# A nanobody against bacterial heme oxygenase

The target is a bacterial heme oxygenase: MTEAKKNAQIDREKVSNENTTEPRTGRVDAPLATVRGKDEVTFAQRLRAETAQAHRFAESTNFVKGILKGVMDLESFANMQAGMYLVYEALEAELDRHKDHPLVSRVYFPVLSRKAALEEDLEFLYGEDWQSKVRSTPARQEYVDRIHWLGDNDPDLLVAHSYTRYLGDLSGGQVIAKIARRSLGLEGPDGLRFFDFEKIDSAKAFKDEYRSRLNNLPLSDLRASEIIDEAKQVFALNQRLFEELEGSWIRTLANCLPLGFNRRKRA

The starting nanobody is: EVQLVESGGGLVQPGGSLRLSCVGSGRTSRIDDMGWYRQAPGQEPEFLARINSVGRTYYADSVKGRFTISRDLAKSTVYLQMDYLKPEDTAVYYCNADIIMDPDDAWGQGTQVTVSS

Folding the sequences together gives this model.
Amino acid sequence: MTEAKKNAQIDREKVSNENTTEPRTGRVDAPLATVRGKDEVTFAQRLRAETAQAHRFAESTNFVKGILKGVMDLESFANMQAGMYLVYEALEAELDRHKDHPLVSRVYFPVLSRKAALEEDLEFLYGEDWQSKVRSTPARQEYVDRIHWLGDNDPDLLVAHSYTRYLGDLSGGQVIAKIARRSLGLEGPDGLRFFDFEKIDSAKAFKDEYRSRLNNLPLSDLRASEIIDEAKQVFALNQRLFEELEGSWIRTLANCLPLGFNRRKRA
Amino acid sequence: EVQLVESGGGLVQPGGSLRLSCVGSGRTSRIDDMGWYRQAPGQEPEFLARINSVGRTYYADSVKGRFTISRDLAKSTVYLQMDYLKPEDTAVYYCNADIIMDPDDAWGQGTQVTVSS
Repeated sequence: MTEAKKNAQIDREKVSNENTTEPRTGRVDAPLATVRGKDEVTFAQRLRAETAQAHRFAESTNFVKGILKGVMDLESFANMQAGMYLVYEALEAELDRHKDHPLVSRVYFPVLSRKAALEEDLEFLYGEDWQSKVRSTPARQEYVDRIHWLGDNDPDLLVAHSYTRYLGDLSGGQVIAKIARRSLGLEGPDGLRFFDFEKIDSAKAFKDEYRSRLNNLPLSDLRASEIIDEAKQVFALNQRLFEELEGSWIRTLANCLPLGFNRRKRA
Repeated sequence: EVQLVESGGGLVQPGGSLRLSCVGSGRTSRIDDMGWYRQAPGQEPEFLARINSVGRTYYADSVKGRFTISRDLAKSTVYLQMDYLKPEDTAVYYCNADIIMDPDDAWGQGTQVTVSS
């Protein structure tokens, strides 16, 4: 049994199935000023606050807006999944490589892994020869290269990539899958396994545990700032990834039948 | 940004009932799951109930059968009906929403519920 499965089962069962009155190892995040007093800011709260602008920039792309409006076509969806595959393949290789590292180990949760789900999705979307259809691009390679560079040179900062990728992915997957299923004509889980964290019952409870682990990392002030700066870079890498995809979905919006959307007019 | 505002708290006698409301505003199309939590003085926050975007509900054992969560998707609102209230239910009650593609979530400012013995 891998460390990943053991960790995932423990976290999920304690949060979703037990509904226990005993405290979890992590705590529920609460509003900044009312629970801990005004002077005490946790690392997770600081990380959220200091990356908020970078996060909003990444979401401002026409591709992300197209996903949320349900106008993405199947080709664009498959291209997105191909890009995600390359990123998660690199990230999960480096997280596995560093599973015993002093910081990475504390946020190492193989239950979060997306590579296998993406392989199933890509096989569904592209067929048996799907690997030949997954191609690197400048933005994809830049992202992959950063992940591997960190694995080789500064694995502490992989924490920023784990936080940014996985906690965002956990959020709203069923809504995105429902939108994609309807707009793409998909049935059941086929093509949509990326959005299903089958071993996590409660995304909120899992995110609370993850943030508790972040708050207990033994970080100097400088190191905390460097992890936050890397998280900003993750959002910038995501933004460039989504910007590469924009051209294809613009044509999709132009061809869309009346769905209640206005066409976007951004350059 | 998503903003959450709770209402409906107050003073109630043991055995009484209250209904809490939480209204989302701002980028409400980004709201996924919504839920209720509480914190009594000197205690850690406690999960109570959660409802997902397709209406499935989840409850803590401590409140099953007494508390009922529901939502109005069109109004971006979640409710907590609390029946058979006990002095142990005295706490600040917080609304929470999971936000699509966001590593974090949104919290309300809280509403006080006091069950006098």

Numbering runs sequentially along each chain, with no antibody scheme. Every complex here is a computed model, so every binding outcome is a prediction rather than a measurement.

The site is mostly helical. The binder's CDR3 reaches target H55, Y163, L167 and I176, and its aspartates pair with target R48, K204, K207 and R211. CDR1 arginines meet target E59, and CDR2 touches target K204. Each step makes substitutions in the reference, the best binder so far, beginning with this one.

## The CDR3 loop

What is the net effect of I99→S + M101→S? A large predicted loss, so the reference stands. Binder I99 only grazes target S171, but M101 lies against target I176 and makes backbone hydrogen bonds to target H55 and S171. With serines, no reliable pose emerges. Lost hydrophobic bulk is a plausible cause, though neither position is tested alone.

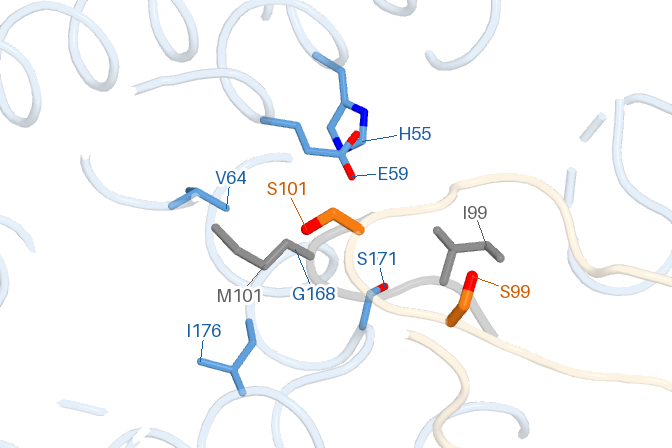
I99→S + M101→S near target H55, S171 and I176, with old side chains gray, new ones orange and target residues blue. Here and below, any dashes link polar atoms that lie close in one sampled model; the text counts only contacts that most of the models share.

True or false: P103→Q + D104→Y changes binding very little? False; predicted binding improves greatly, and this becomes the reference. Binder P103 rests on target Y163 and L167. In a shifted pose, Q103 keeps the L167 contact, reaches target T164, G168 and F235, and hydrogen-bonds to target H55 and the T164 backbone. Binder Y104 gives up aspartate's salt bridge with target R48, but lies against R48 and H55 and hydrogen-bonds to target T51. Fuller packing may explain the gain, which belongs to the pair.

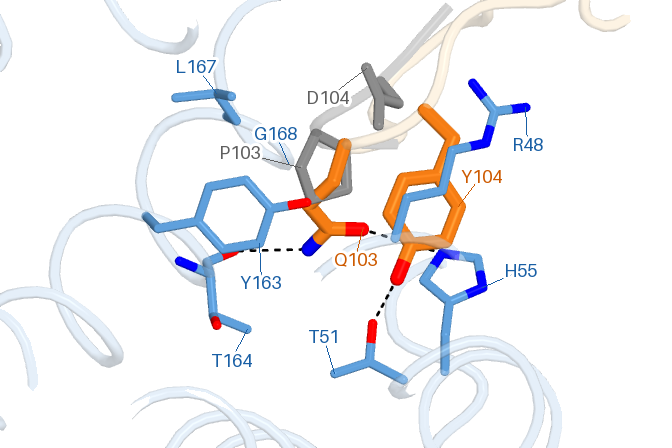
P103→Q + D104→Y among target R48, T51, H55, T164 and L167.

Would swapping in Y104→N improve our binder? Yes, the model predicts an improvement, and N104 is carried forward. The asparagine still touches target R48 but loses tyrosine's contacts with target H55 and T51, while binder Q103 gains target Y163. These contacts do not readily explain the gain; perhaps a smaller residue lets the loop settle better.

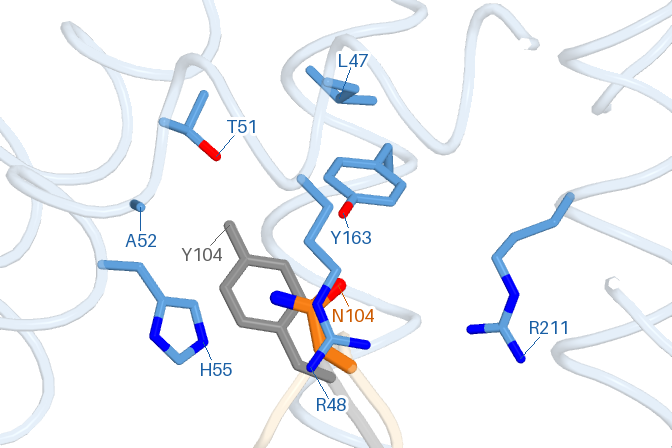
Y104→N beside target R48, T51 and H55.

Is D102→L an upgrade? No, it is a steep predicted downgrade, and we keep the reference. Binder D102 hydrogen-bonds to target H55, although it sits near the like charge of target E59. Leucine would remove that repulsion, but its side chain cannot hydrogen-bond, and the variant finds no dependable pose. In this version of the loop, the bond to H55 may matter more.

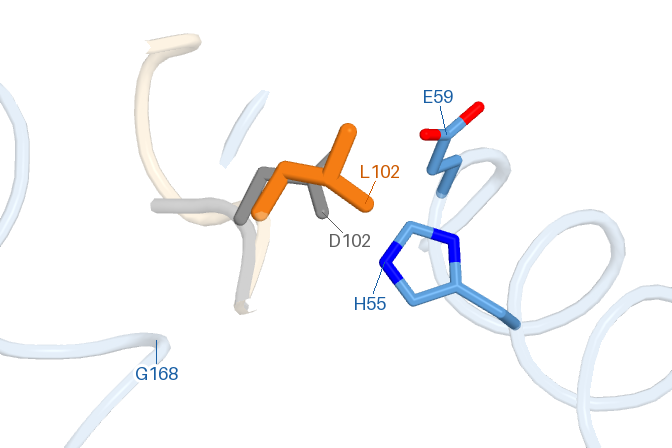
D102→L laid onto the earlier design's pose, near target H55, E59 and G168.

## CDR2, CDR1 and the CDR3 tip

Is there any benefit from R50→Y in CDR2? None; it is a predicted liability and is set aside. Both side chains lie against target K204, and we might expect a neutral ring to suit a lysine better than arginine does. But the pose moves: binder Y37 leaves K204 and bonds to target D208, and binder D98 loses its hydrogen bond to target S171. The cost may lie in that rearrangement.

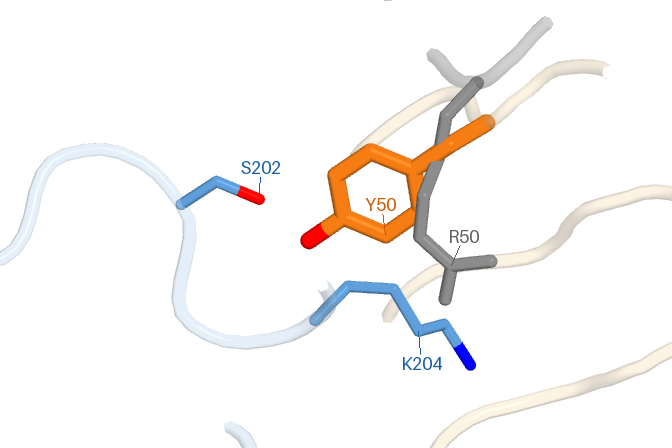
R50→Y beside target S202 and K204.

Should we expect R50→Y + D102→L + Q103→P to boost binding? Yes, a boost is predicted, and all three enter the reference. Binder Y50 now hydrogen-bonds to target S202 while staying against K204. Binder L102 trades aspartate's hydrogen bonds for packing against target H55, A58 and E59, ending the charge repulsion. Binder P103 lacks glutamine's side-chain hydrogen bonds but nestles among target H55, Y163, T164, L167 and F235. CDR1 also gains contacts with target E59.

Notice that two of these substitutions lose when made alone. Proline restricts the backbone and may present leucine at a better angle, but this step cannot divide the credit.

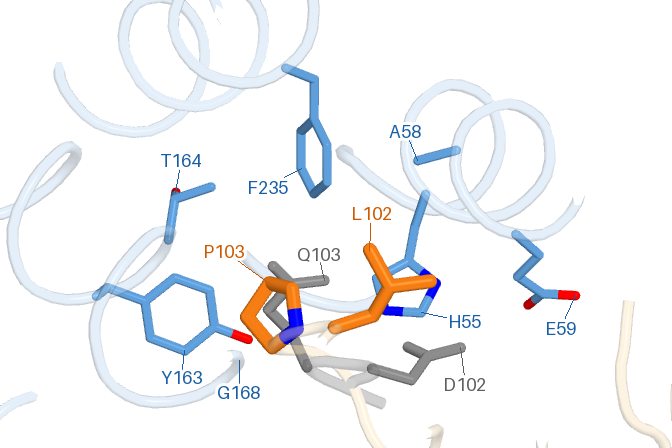
D102→L and Q103→P among target H55, A58, E59, Y163 and F235.

What is the net effect of R30→I + I100→F + P103→D? A large predicted loss, with no credible pose, so nothing is kept. In the reference, binder R30 hydrogen-bonds to the backbone of target E59, which isoleucine's side chain cannot do. Binder I100 fits against target V64, V175 and I176, where phenylalanine may be too bulky. Aspartate would bring a charge into the largely nonpolar pocket around binder P103. Any of these could be responsible.

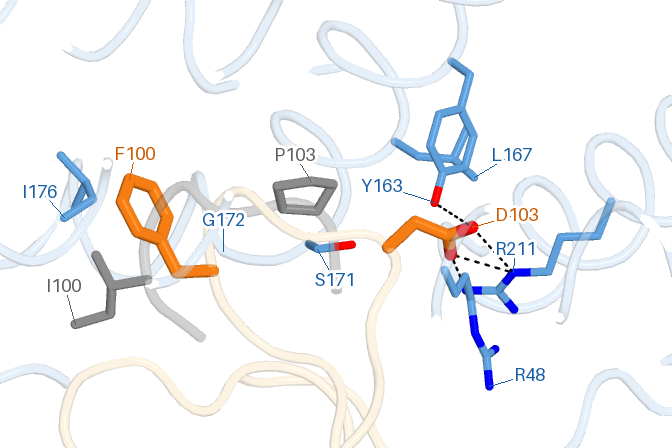
I100→F and P103→D near target Y163, L167, G172 and I176.

## The CDR3 pocket and the basic flank

True or false: D105→Y changes binding very little? True, as modeled, and the reference stays. Binder D105 forms salt bridges with target R48 and R211. Tyrosine instead lies along target K204 and R211 and hydrogen-bonds to target D208 and R211. Packing and hydrogen bonds seem to compensate for the lost charge pairs.

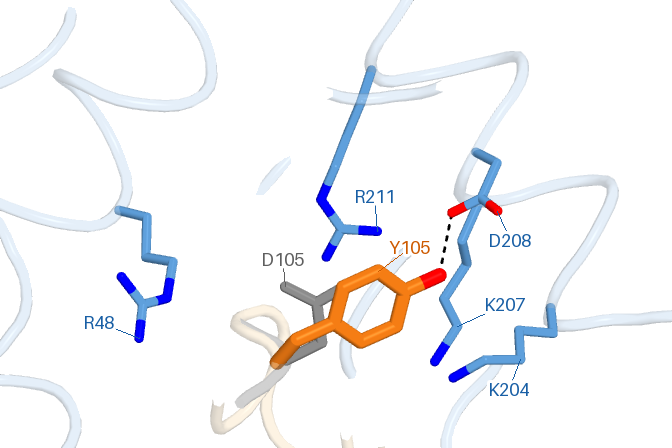
D105→Y among target R48, K204, D208 and R211.

Would swapping in P103→G improve our binder? No, it is a major predicted setback, and proline stays. Glycine has no side chain to set against target Y163, L167 and F235, and no convincing pose remains. It also loosens the backbone, but since glutamine serves here in earlier designs, filling the pocket probably matters as well as rigidity.

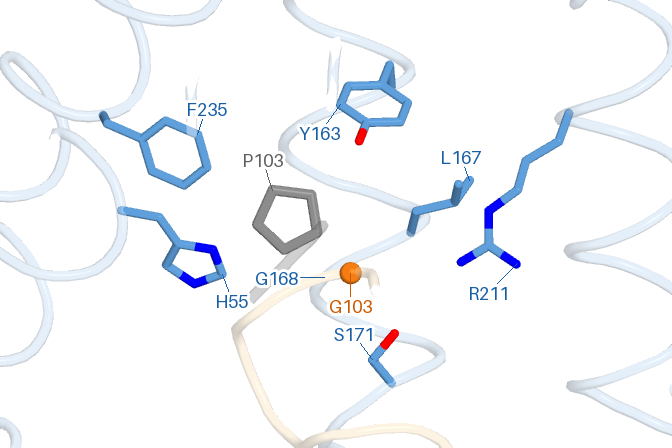
P103→G near target H55, Y163, L167 and F235.

Is D33→Y in CDR1 an upgrade? No, it is a predicted downgrade and is not kept. Binder D33 hardly reaches target K204, whereas tyrosine rests against it, and the shifted pose adds CDR3 contacts with target S171 and I176. The contacts do not explain the decline, though losing a negative charge near the lysine might contribute.

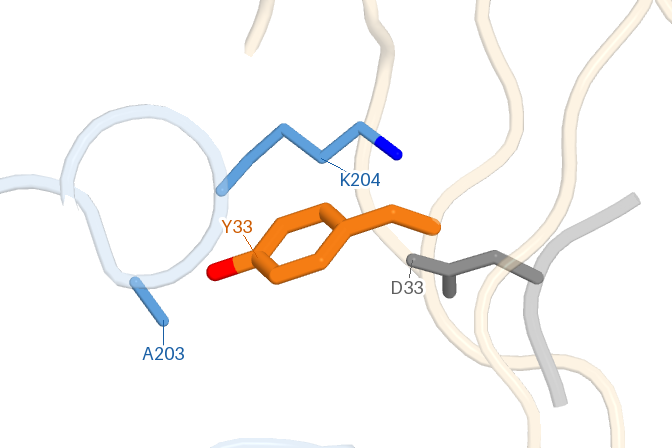
D33→Y beside target A203 and K204.

Is there any benefit from P103→I + D105→N? None; the pair is a severe predicted liability, without a trustworthy pose, and the reference holds. Isoleucine is nonpolar, but its branched shape may not suit the turn that proline makes against target Y163 and L167. Asparagine gives up the salt bridges to target R48 and R211. Since uncharged tyrosine is tolerated at binder position 105, suspicion leans toward 103.

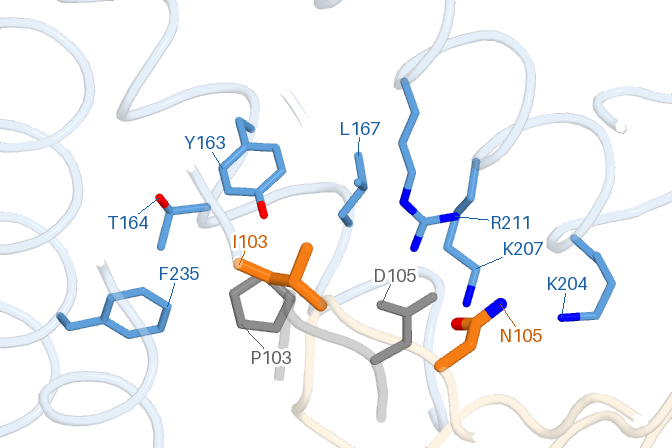
P103→I + D105→N near target Y163, L167, R211 and F235.

Should we expect N96→T + P103→D + D105→E to boost binding? No, expect a sharp decline: the model settles on no clear pose, and we retain the reference. Threonine may be too short to keep binder N96's hydrogen bond to target K204, while glutamate preserves the charge facing target R48 and R211 but lengthens its reach. Aspartate again replaces the proline beside target L167. Burying that charge is a likely problem, though it is never tested alone.

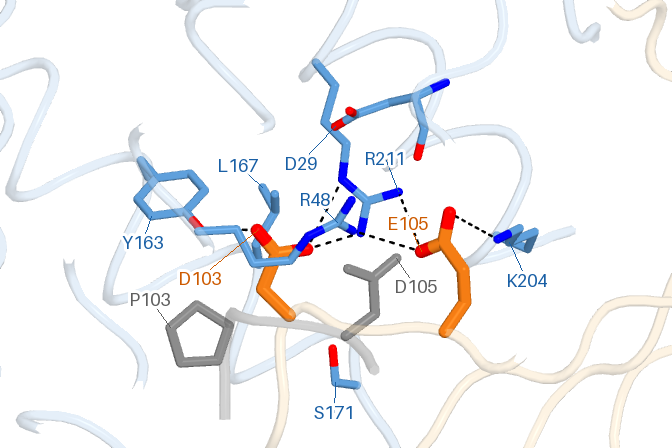
P103→D and D105→E near target R48, Y163, L167 and R211.

## The rims of the interface

What is the net effect of R30→L + Y50→R + L102→D? A large predicted loss, leaving the reference unchanged. Binder L30 loses arginine's hold on target E59 and only brushes target V64 and L68. Binder R50 forfeits the bond to target S202 and puts a positive charge beside target K204. Binder D102 hydrogen-bonds to target H55 but no longer covers A58 and E59. Both R50 and D102 work in earlier designs, so the weakened grip on E59, which binder E1 and R27 also leave, may be important.

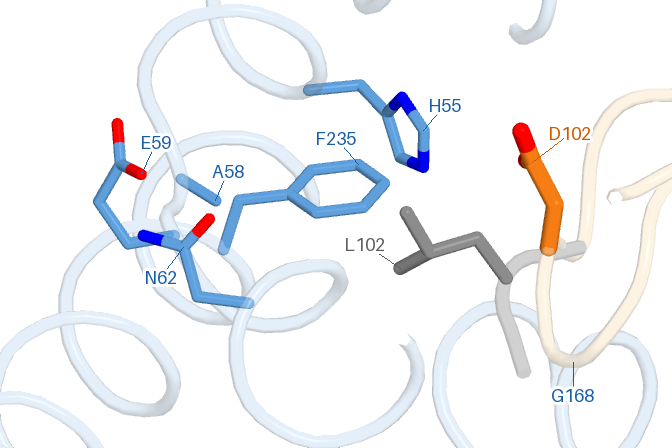
L102→D beside target H55, A58 and E59.

True or false: D33→I + L102→Y + D105→E changes binding very little? False; predicted binding deteriorates, and the variant is dropped. Binder I33 gains packing against target K204. Binder Y102 keeps target H55 and reaches F235 but leaves A58 and E59, and CDR1 loses contacts with target E59 too. Binder E105 pairs with target K204 and R211 instead of R48 and R211, yet approaches the acidic target D29 and D208. Repulsion and the looser hold on E59 could both contribute.

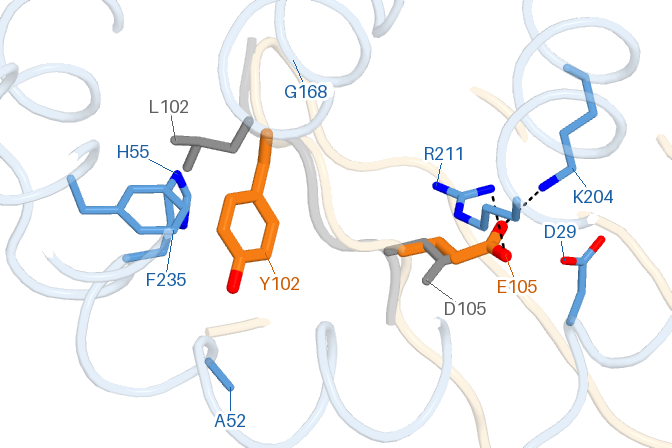
L102→Y and D105→E near target D29, H55, K204, R211 and F235.

Would swapping in D98→Q + N104→G improve our binder? No, it is a predicted setback, and the reference stands. Binder Q98 still touches target K204 and hydrogen-bonds to K207, but loses aspartate's salt bridges to both. In the reference pose, binder N104 hydrogen-bonds to target T51, Y163 and the R48 backbone; glycine keeps only a backbone bond to target H55. Either loss could account for the result.

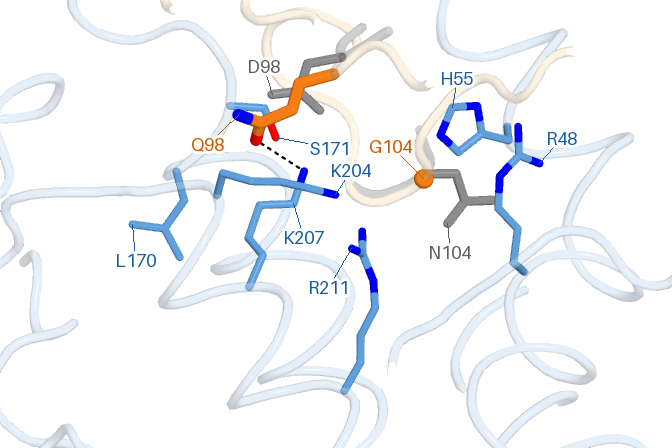
D98→Q + N104→G near target R48, H55, K204 and K207.

## The whole interface

The best design overall carries R50→Y + D102→L + D104→N relative to the start, with proline restored at 103. It has a confidently modeled interface and is predicted to bind far better than the starting nanobody.

Its sequence is: EVQLVESGGGLVQPGGSLRLSCVGSGRTSRIDDMGWYRQAPGQEPEFLAYINSVGRTYYADSVKGRFTISRDLAKSTVYLQMDYLKPEDTAVYYCNADIIMLPNDAWGQGTQVTVSS

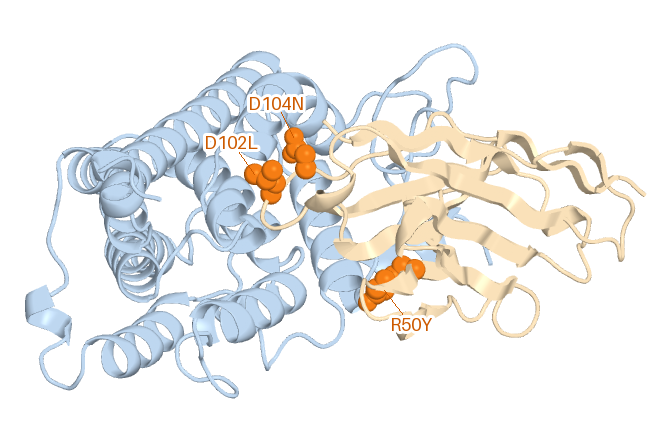
The whole final complex, with the target pale blue, the binder pale orange and side chains that differ from the start as orange spheres.

The predictions favor a CDR3 with a nonpolar tip and polar flanks. Binder I100 and M101 cover the patch around target F63, V64, I176 and F195. Binder P103 fills the pocket at target Y163, L167 and F235, and L102 lies against target H55, A58 and E59, though leucine is favored only in company with P103 and Y50. Binder position 104 suits a compact hydrogen-bonding side chain such as asparagine.

Around that core, the models favor aspartate at binder position 98 for target K204 and K207, aspartate or tyrosine at 105 for target R211, arginine at 30 for target E59, and, with this CDR3, tyrosine at 50 for target S202. They disfavor glycine at 103 and designs carrying aspartate or isoleucine there, serines at 99 and 101 together, and tyrosine in place of binder D33. Above all, they favor judging neighboring substitutions together, since a side chain's predicted value here depends on the loop around it.